The target is a bacterial DUF1902 domain-containing protein.

Target sequence: MPNLLFVRAEWDAEAGVWVATSDDVPGLATEAETMEALSAKLDEMIPELLDANGYPDGSEVSFELLARKFSVAHRRTPA

Starting nanobody, numbered sequentially along the chain: EVQLVESGGGLVQAGGSLRLSCVASGITLDHRFSAWYRQPPGNERDWVATINKGNGPRADSVKGRFTVSRDNAKNTLYLQMNSLEPEDTATYYCWDYASKIWGQGTLVTVSS

This is the structural model for those sequences.
């Protein structure tokens, strides 16, 4: 198992949530309305999924959560 | 008591199809995070597919061939397996994240 797991959060504007996935945590698929809520879910889910995937128990698990959001900002037109 | 009971396994020739079922009791599967795993003979358990809100990721080895679904009226998860290969031979388990409960497994054997 890698020493650092990478988790990607992408904004789904249609659903209004951050969607988390990871190539390092097989089966991870979750979402939350805020990054704070998503991070709290991941803290609980990642150890449980690693256990279900048969990884060794009892170790601390380090992960990086990287968020991406595409946005368009509109400027006011000068008079 | 929470139970998950898998069924639908059996012997099938390569290229064939099977549909596995996982019937839950003691919990309602609607809106729950559930998954299918498999354990090939003499090997470790592997993740196969996840269902969360009616869809979810699948392992690269089964992409395009396996589909996971849920029938909330029957409180049942399904795994539709198409284009089966001998490497798909394994005991298949369903798992519920919130309860941490595993099913007893159903054996799938794919002959060449």

All structures and effects described here come from computation, and none has been measured in an experiment.

The binder's K53, in CDR2, lies against target E31 and forms a salt bridge with it. What does K53F do, taking the starting design as the baseline?

Result: Predicted affinity falls, and K53 stays. The variant cannot be placed reliably on the target, but the likely cost is the lost charge pairing, which phenylalanine cannot supply.

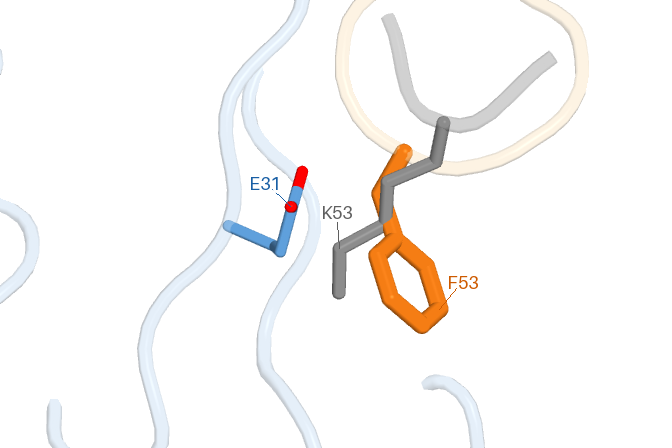
K53F is shown with the old side chain in gray, the new one in orange and target E31 in blue. Dashes in these pictures mark polar contacts in a single prediction; some don't hold up in repeat predictions, and the text doesn't count them.

Binder T50, in CDR2, touches target G27 and hydrogen-bonds to its backbone. How does T50L fare?

Result: The modelled interaction gets much weaker, and no dependable complex emerges. Leucine is larger and has no hydroxyl, so it may fit poorly this close to the target's backbone.

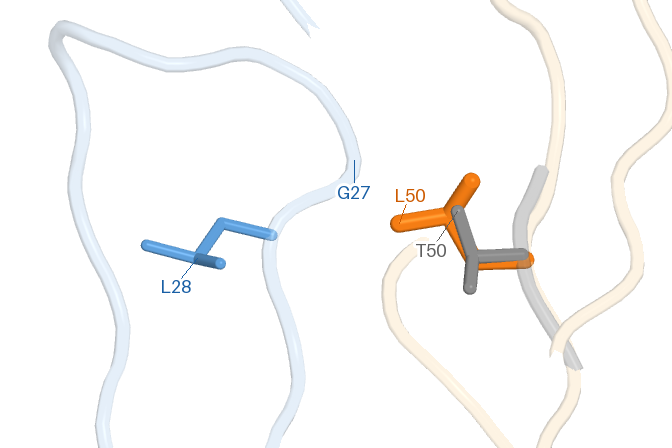
T50L is overlaid on the baseline pose beside target G27 and L28.

In CDR3, binder Y97 rests on the target's helix at M45 and E48. What follows from Y97G?

Result: This variant ranks lower. Its contacts are uncertain, but removing the side chain presumably uncovers the helix and may loosen the loop.

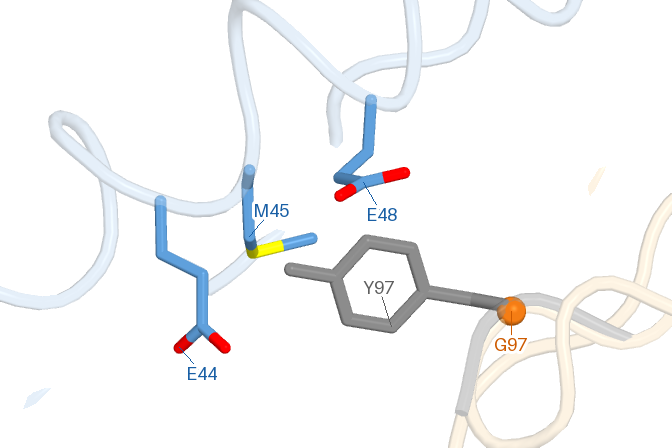
Y97G is laid onto the baseline pose near target E44, M45 and E48.

Binder N52, in CDR2, hydrogen-bonds to target E31 and to the backbone of target A29. What is the effect of N52R?

Result: The swap is expected to reduce affinity, and the binding geometry is unresolved. Arginine could in principle pair with a glutamate, but it is probably too long to reproduce asparagine's close hydrogen bonds.

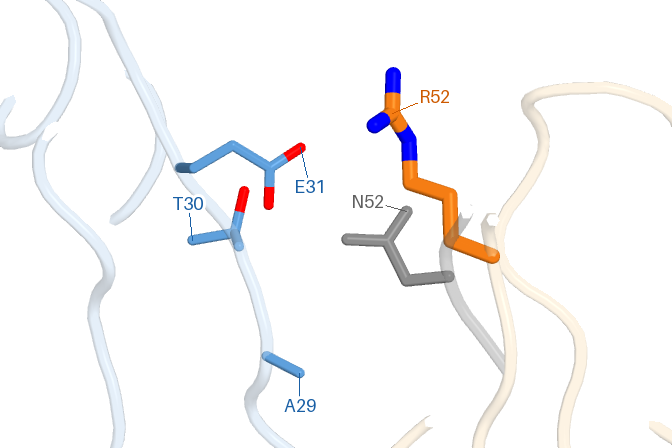
N52R is superimposed on the baseline pose with target A29, T30 and E31.

Binder F33, in CDR1, sits among target A29, M45 and L49. How does F33W compare?

Result: It is far inferior by the score. There is no trustworthy structure to inspect, though the double ring may be too bulky for this hydrophobic patch.

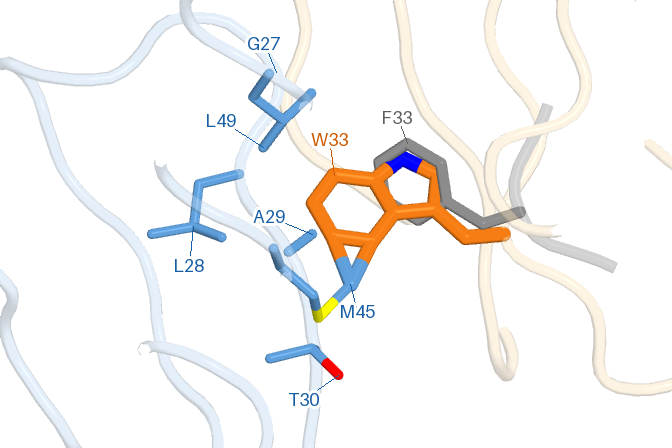
F33W appears with target residues including A29, M45 and L49.

Binder P57, in CDR2, contacts target G27 and A29. What happens with P57A?

Result: Predicted affinity is about unchanged, and the baseline keeps proline. Alanine only grazes A29, while binder T50 loses its packing against G27 and binder K53 its salt bridge to target E31. These contacts seem to contribute little on balance, so a lost salt bridge may not fully explain K53F.

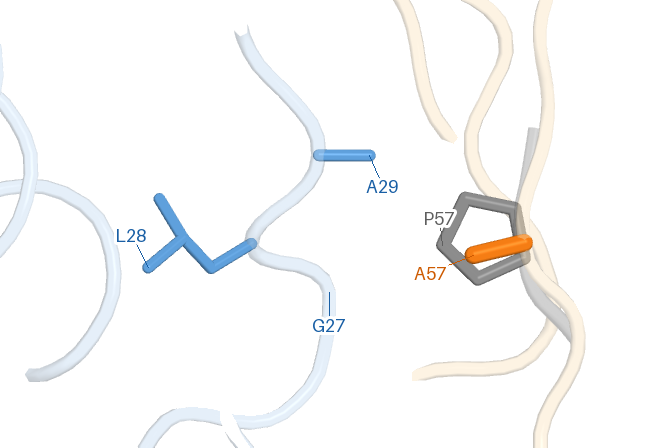
P57A is shown beside target G27, L28 and A29.

Binder W95, in CDR3, covers L49 and A52 on the target's helix. Where does W95V rank?

Result: It ranks far lower, with no clear placement on the target. Valine is hydrophobic too, but probably cannot span the surface that tryptophan covers.

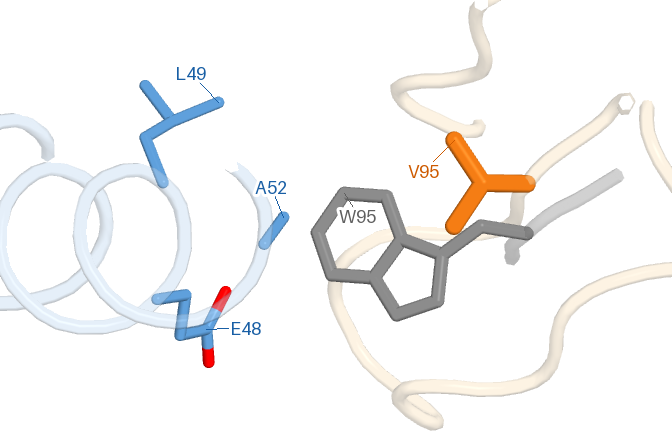
W95V is drawn with target E48, L49 and A52.

Binder Y97 lays its ring against target M45 and E48. What does Y97I do?

Result: The modelled interaction holds about steady, and the swap is not adopted. Isoleucine touches the same residues, suggesting that this position needs nonpolar bulk more than a ring or a hydroxyl.

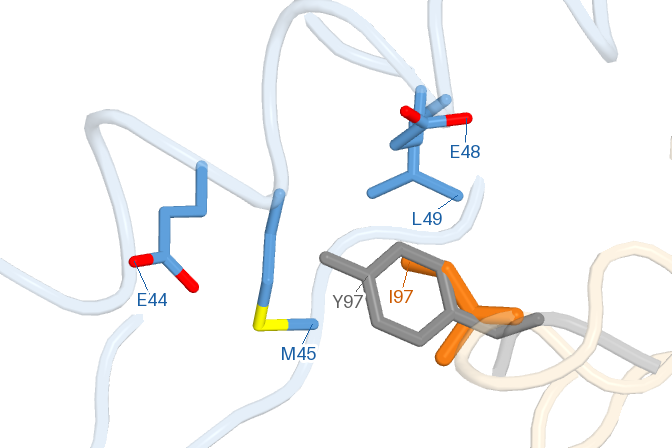
Y97I appears alongside target E44, M45, E48 and L49.

Binder N52 links to target E31 and the A29 backbone through its small amide. How does N52H fare?

Result: Predicted affinity falls sharply, and the new contacts cannot be assigned. Histidine can form hydrogen bonds, as arginine can, so both outcomes point to a need for asparagine's size and geometry.

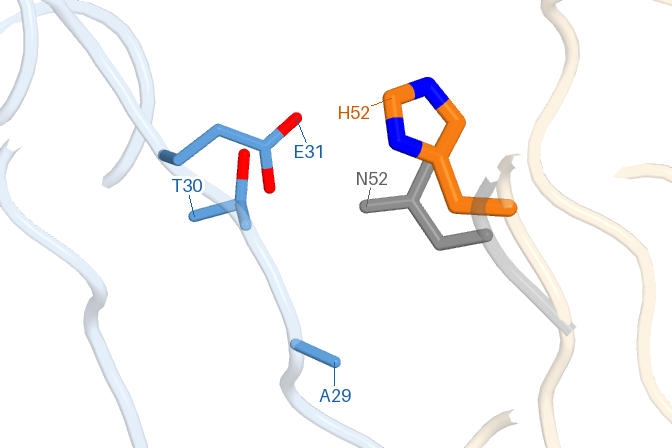
N52H is overlaid on the baseline pose near target A29, T30 and E31.

In CDR3, binder K100 leans on target E48. What is the outcome of K100R?

Result: The swap is expected to reduce affinity greatly, and it yields no reliable pose. The positive charge is preserved, and the known contacts do not explain so large a drop.

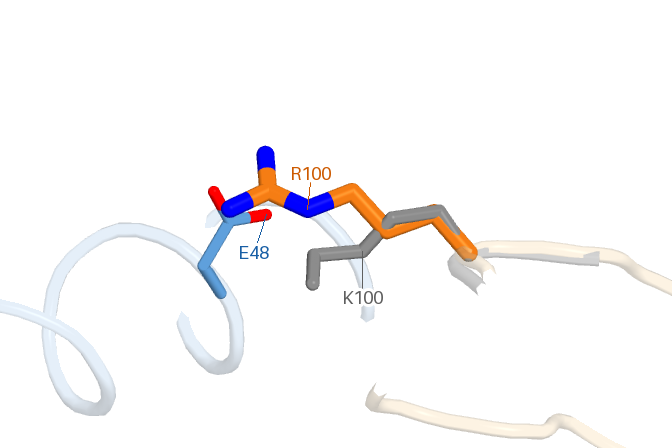
K100R is laid onto the baseline pose next to target E48.

Binder W95 presents its indole to target L49 and A52. How does W95Y compare?

Result: The modelled interaction becomes far weaker, leaving the arrangement in doubt. Taken with W95V, this suggests that the helix calls for tryptophan's broad surface, which a smaller aromatic ring cannot match.

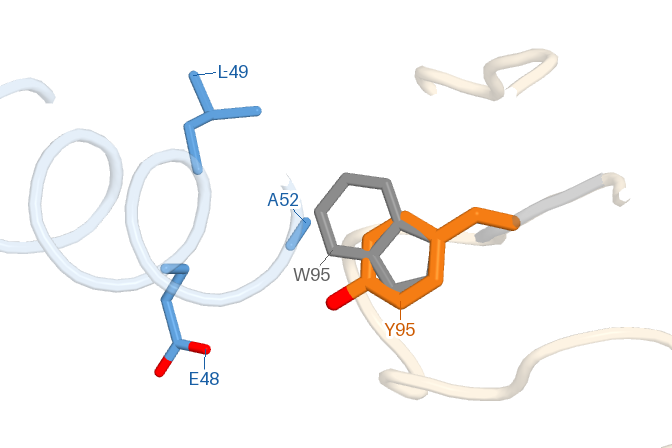
W95Y is superimposed on the baseline pose with target E48, L49 and A52.

Binder T50 sits against target G27, hydrogen-bonded to its backbone. What happens with T50N?

Result: The variant is far inferior by the score, and its position on the target is uncertain. Polar asparagine and nonpolar leucine both do badly, so threonine's compact, branched shape may matter more than polarity alone.

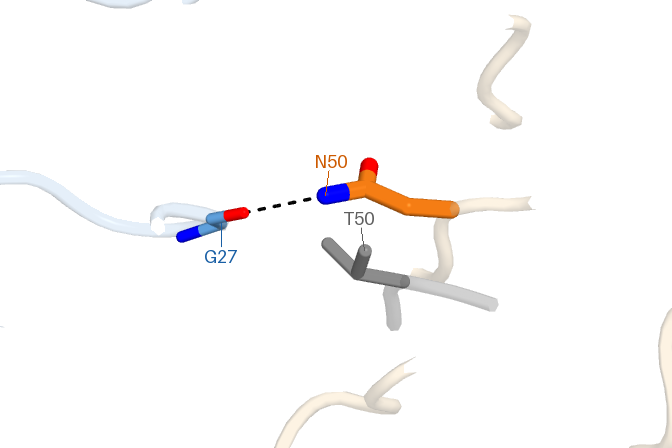
T50N is shown next to target G27.

Binder F33 makes nonpolar contact with target A29, M45 and L49. What does F33Y do?

Result: Predicted affinity rises, and this variant becomes the baseline. Y33 keeps M45 and L49, touches target G27 in place of A29, and hydrogen-bonds to the G27 backbone, while binder T50 loses both its bond and its packing there. The added hydroxyl probably anchors the ring to the target's loop without tryptophan's width.

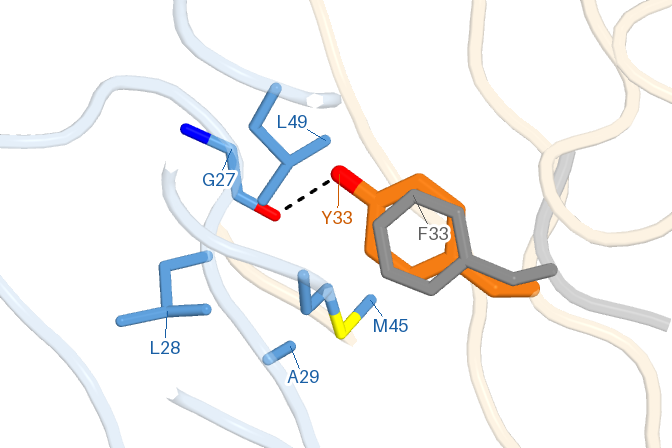
F33Y is drawn with target G27, L28, A29, M45 and L49.

In the baseline carrying Y33, binder P57 still meets target G27 and A29. Where does P57L rank?

Result: It ranks about level, so proline stays. Leucine touches only A29, and binder N52 loses its hydrogen bond to target E31. With both alanine and leucine tolerated, position 57 appears to bear little of the load.

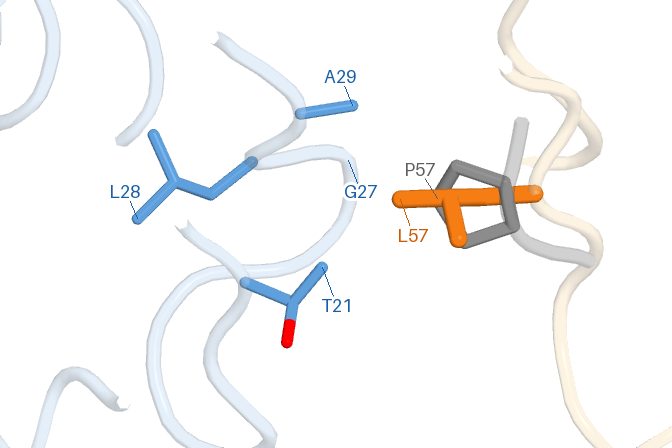
P57L appears with target T21, G27, L28 and A29.

Binder N55, in CDR2, has no consistent contact with the target. What follows from N55H?

Result: The swap is expected to enhance affinity, and it joins F33Y in the baseline. H55 lies against target V19 and hydrogen-bonds to target E31, while binder N52 gives up its bond to E31 and binder K53 its packing there. The ring's reach onto the target's strands likely outweighs those losses.

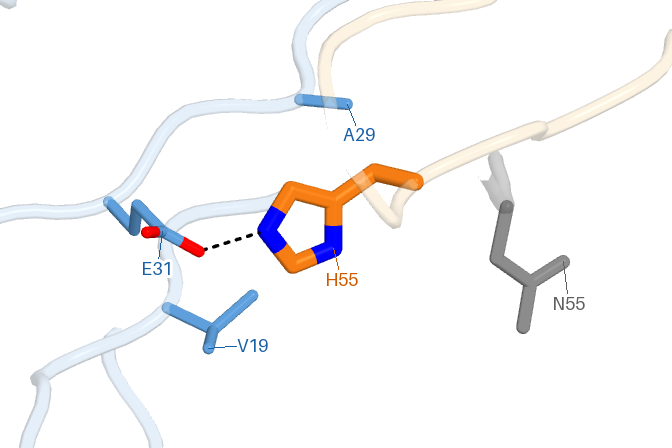
N55H is shown with target V19, A29 and E31.

With Y33 and H55 in place, binder Y97 still contacts target M45 and E48. How does Y97L fare?

Result: The modelled interaction gets stronger, and the swap is kept. L97 retains both contacts and also reaches target L49. Elsewhere, binder K53 and H55 settle against target E31, and binder W95 against E48. Leucine's branching may suit the helix better than isoleucine's, although the two are tested on different baselines.

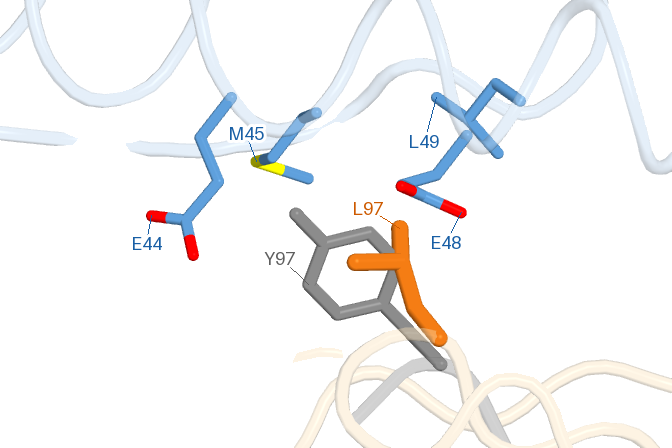
Y97L is drawn beside target E44, M45, E48 and L49.

The best design overall combines F33Y, N55H and Y97L. It ranks far higher than the start, and its interface is predicted with moderate confidence.

Final sequence: EVQLVESGGGLVQAGGSLRLSCVASGITLDHRYSAWYRQPPGNERDWVATINKGHGPRADSVKGRFTVSRDNAKNTLYLQMNSLEPEDTATYYCWDLASKIWGQGTLVTVSS

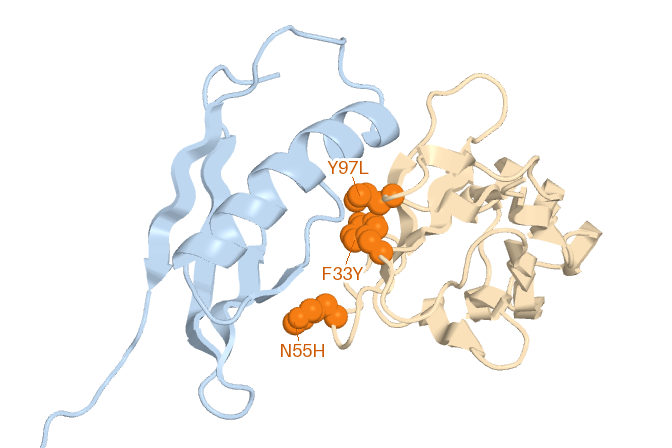
The final complex shows the target in pale blue and the binder in pale orange, with side chains that differ from the start as orange spheres.

Against the target's helix, the predictions favor well-fitted hydrophobic side chains: tryptophan at binder position 95 over E48, L49 and A52, and leucine at 97 over M45, E48 and L49. Tyrosine at 33 connects this patch to the backbone of target G27, and lysine at 100 forms a salt bridge with target E48 in the final model.

Along the target's loop and strands, they favor compact polar residues at binder positions 50 and 52, namely threonine and asparagine, the latter bonding to the backbone of target A29. Near target E31 they prefer lysine at 53 and histidine at 55, which also covers target V19. Binder position 57 is more forgiving. The framework contributes too, though it goes untested: binder Y37, R45 and W102 meet the helix around target A52, and binder W47 rests on target P26 and G27.

The predictions argue against shrinking binder W95, stripping the side chain from 97, putting tryptophan at 33 or phenylalanine at 53, and enlarging 50 or 52. Even swaps that look conservative, such as K100R and W95Y, carry a large predicted cost against this target.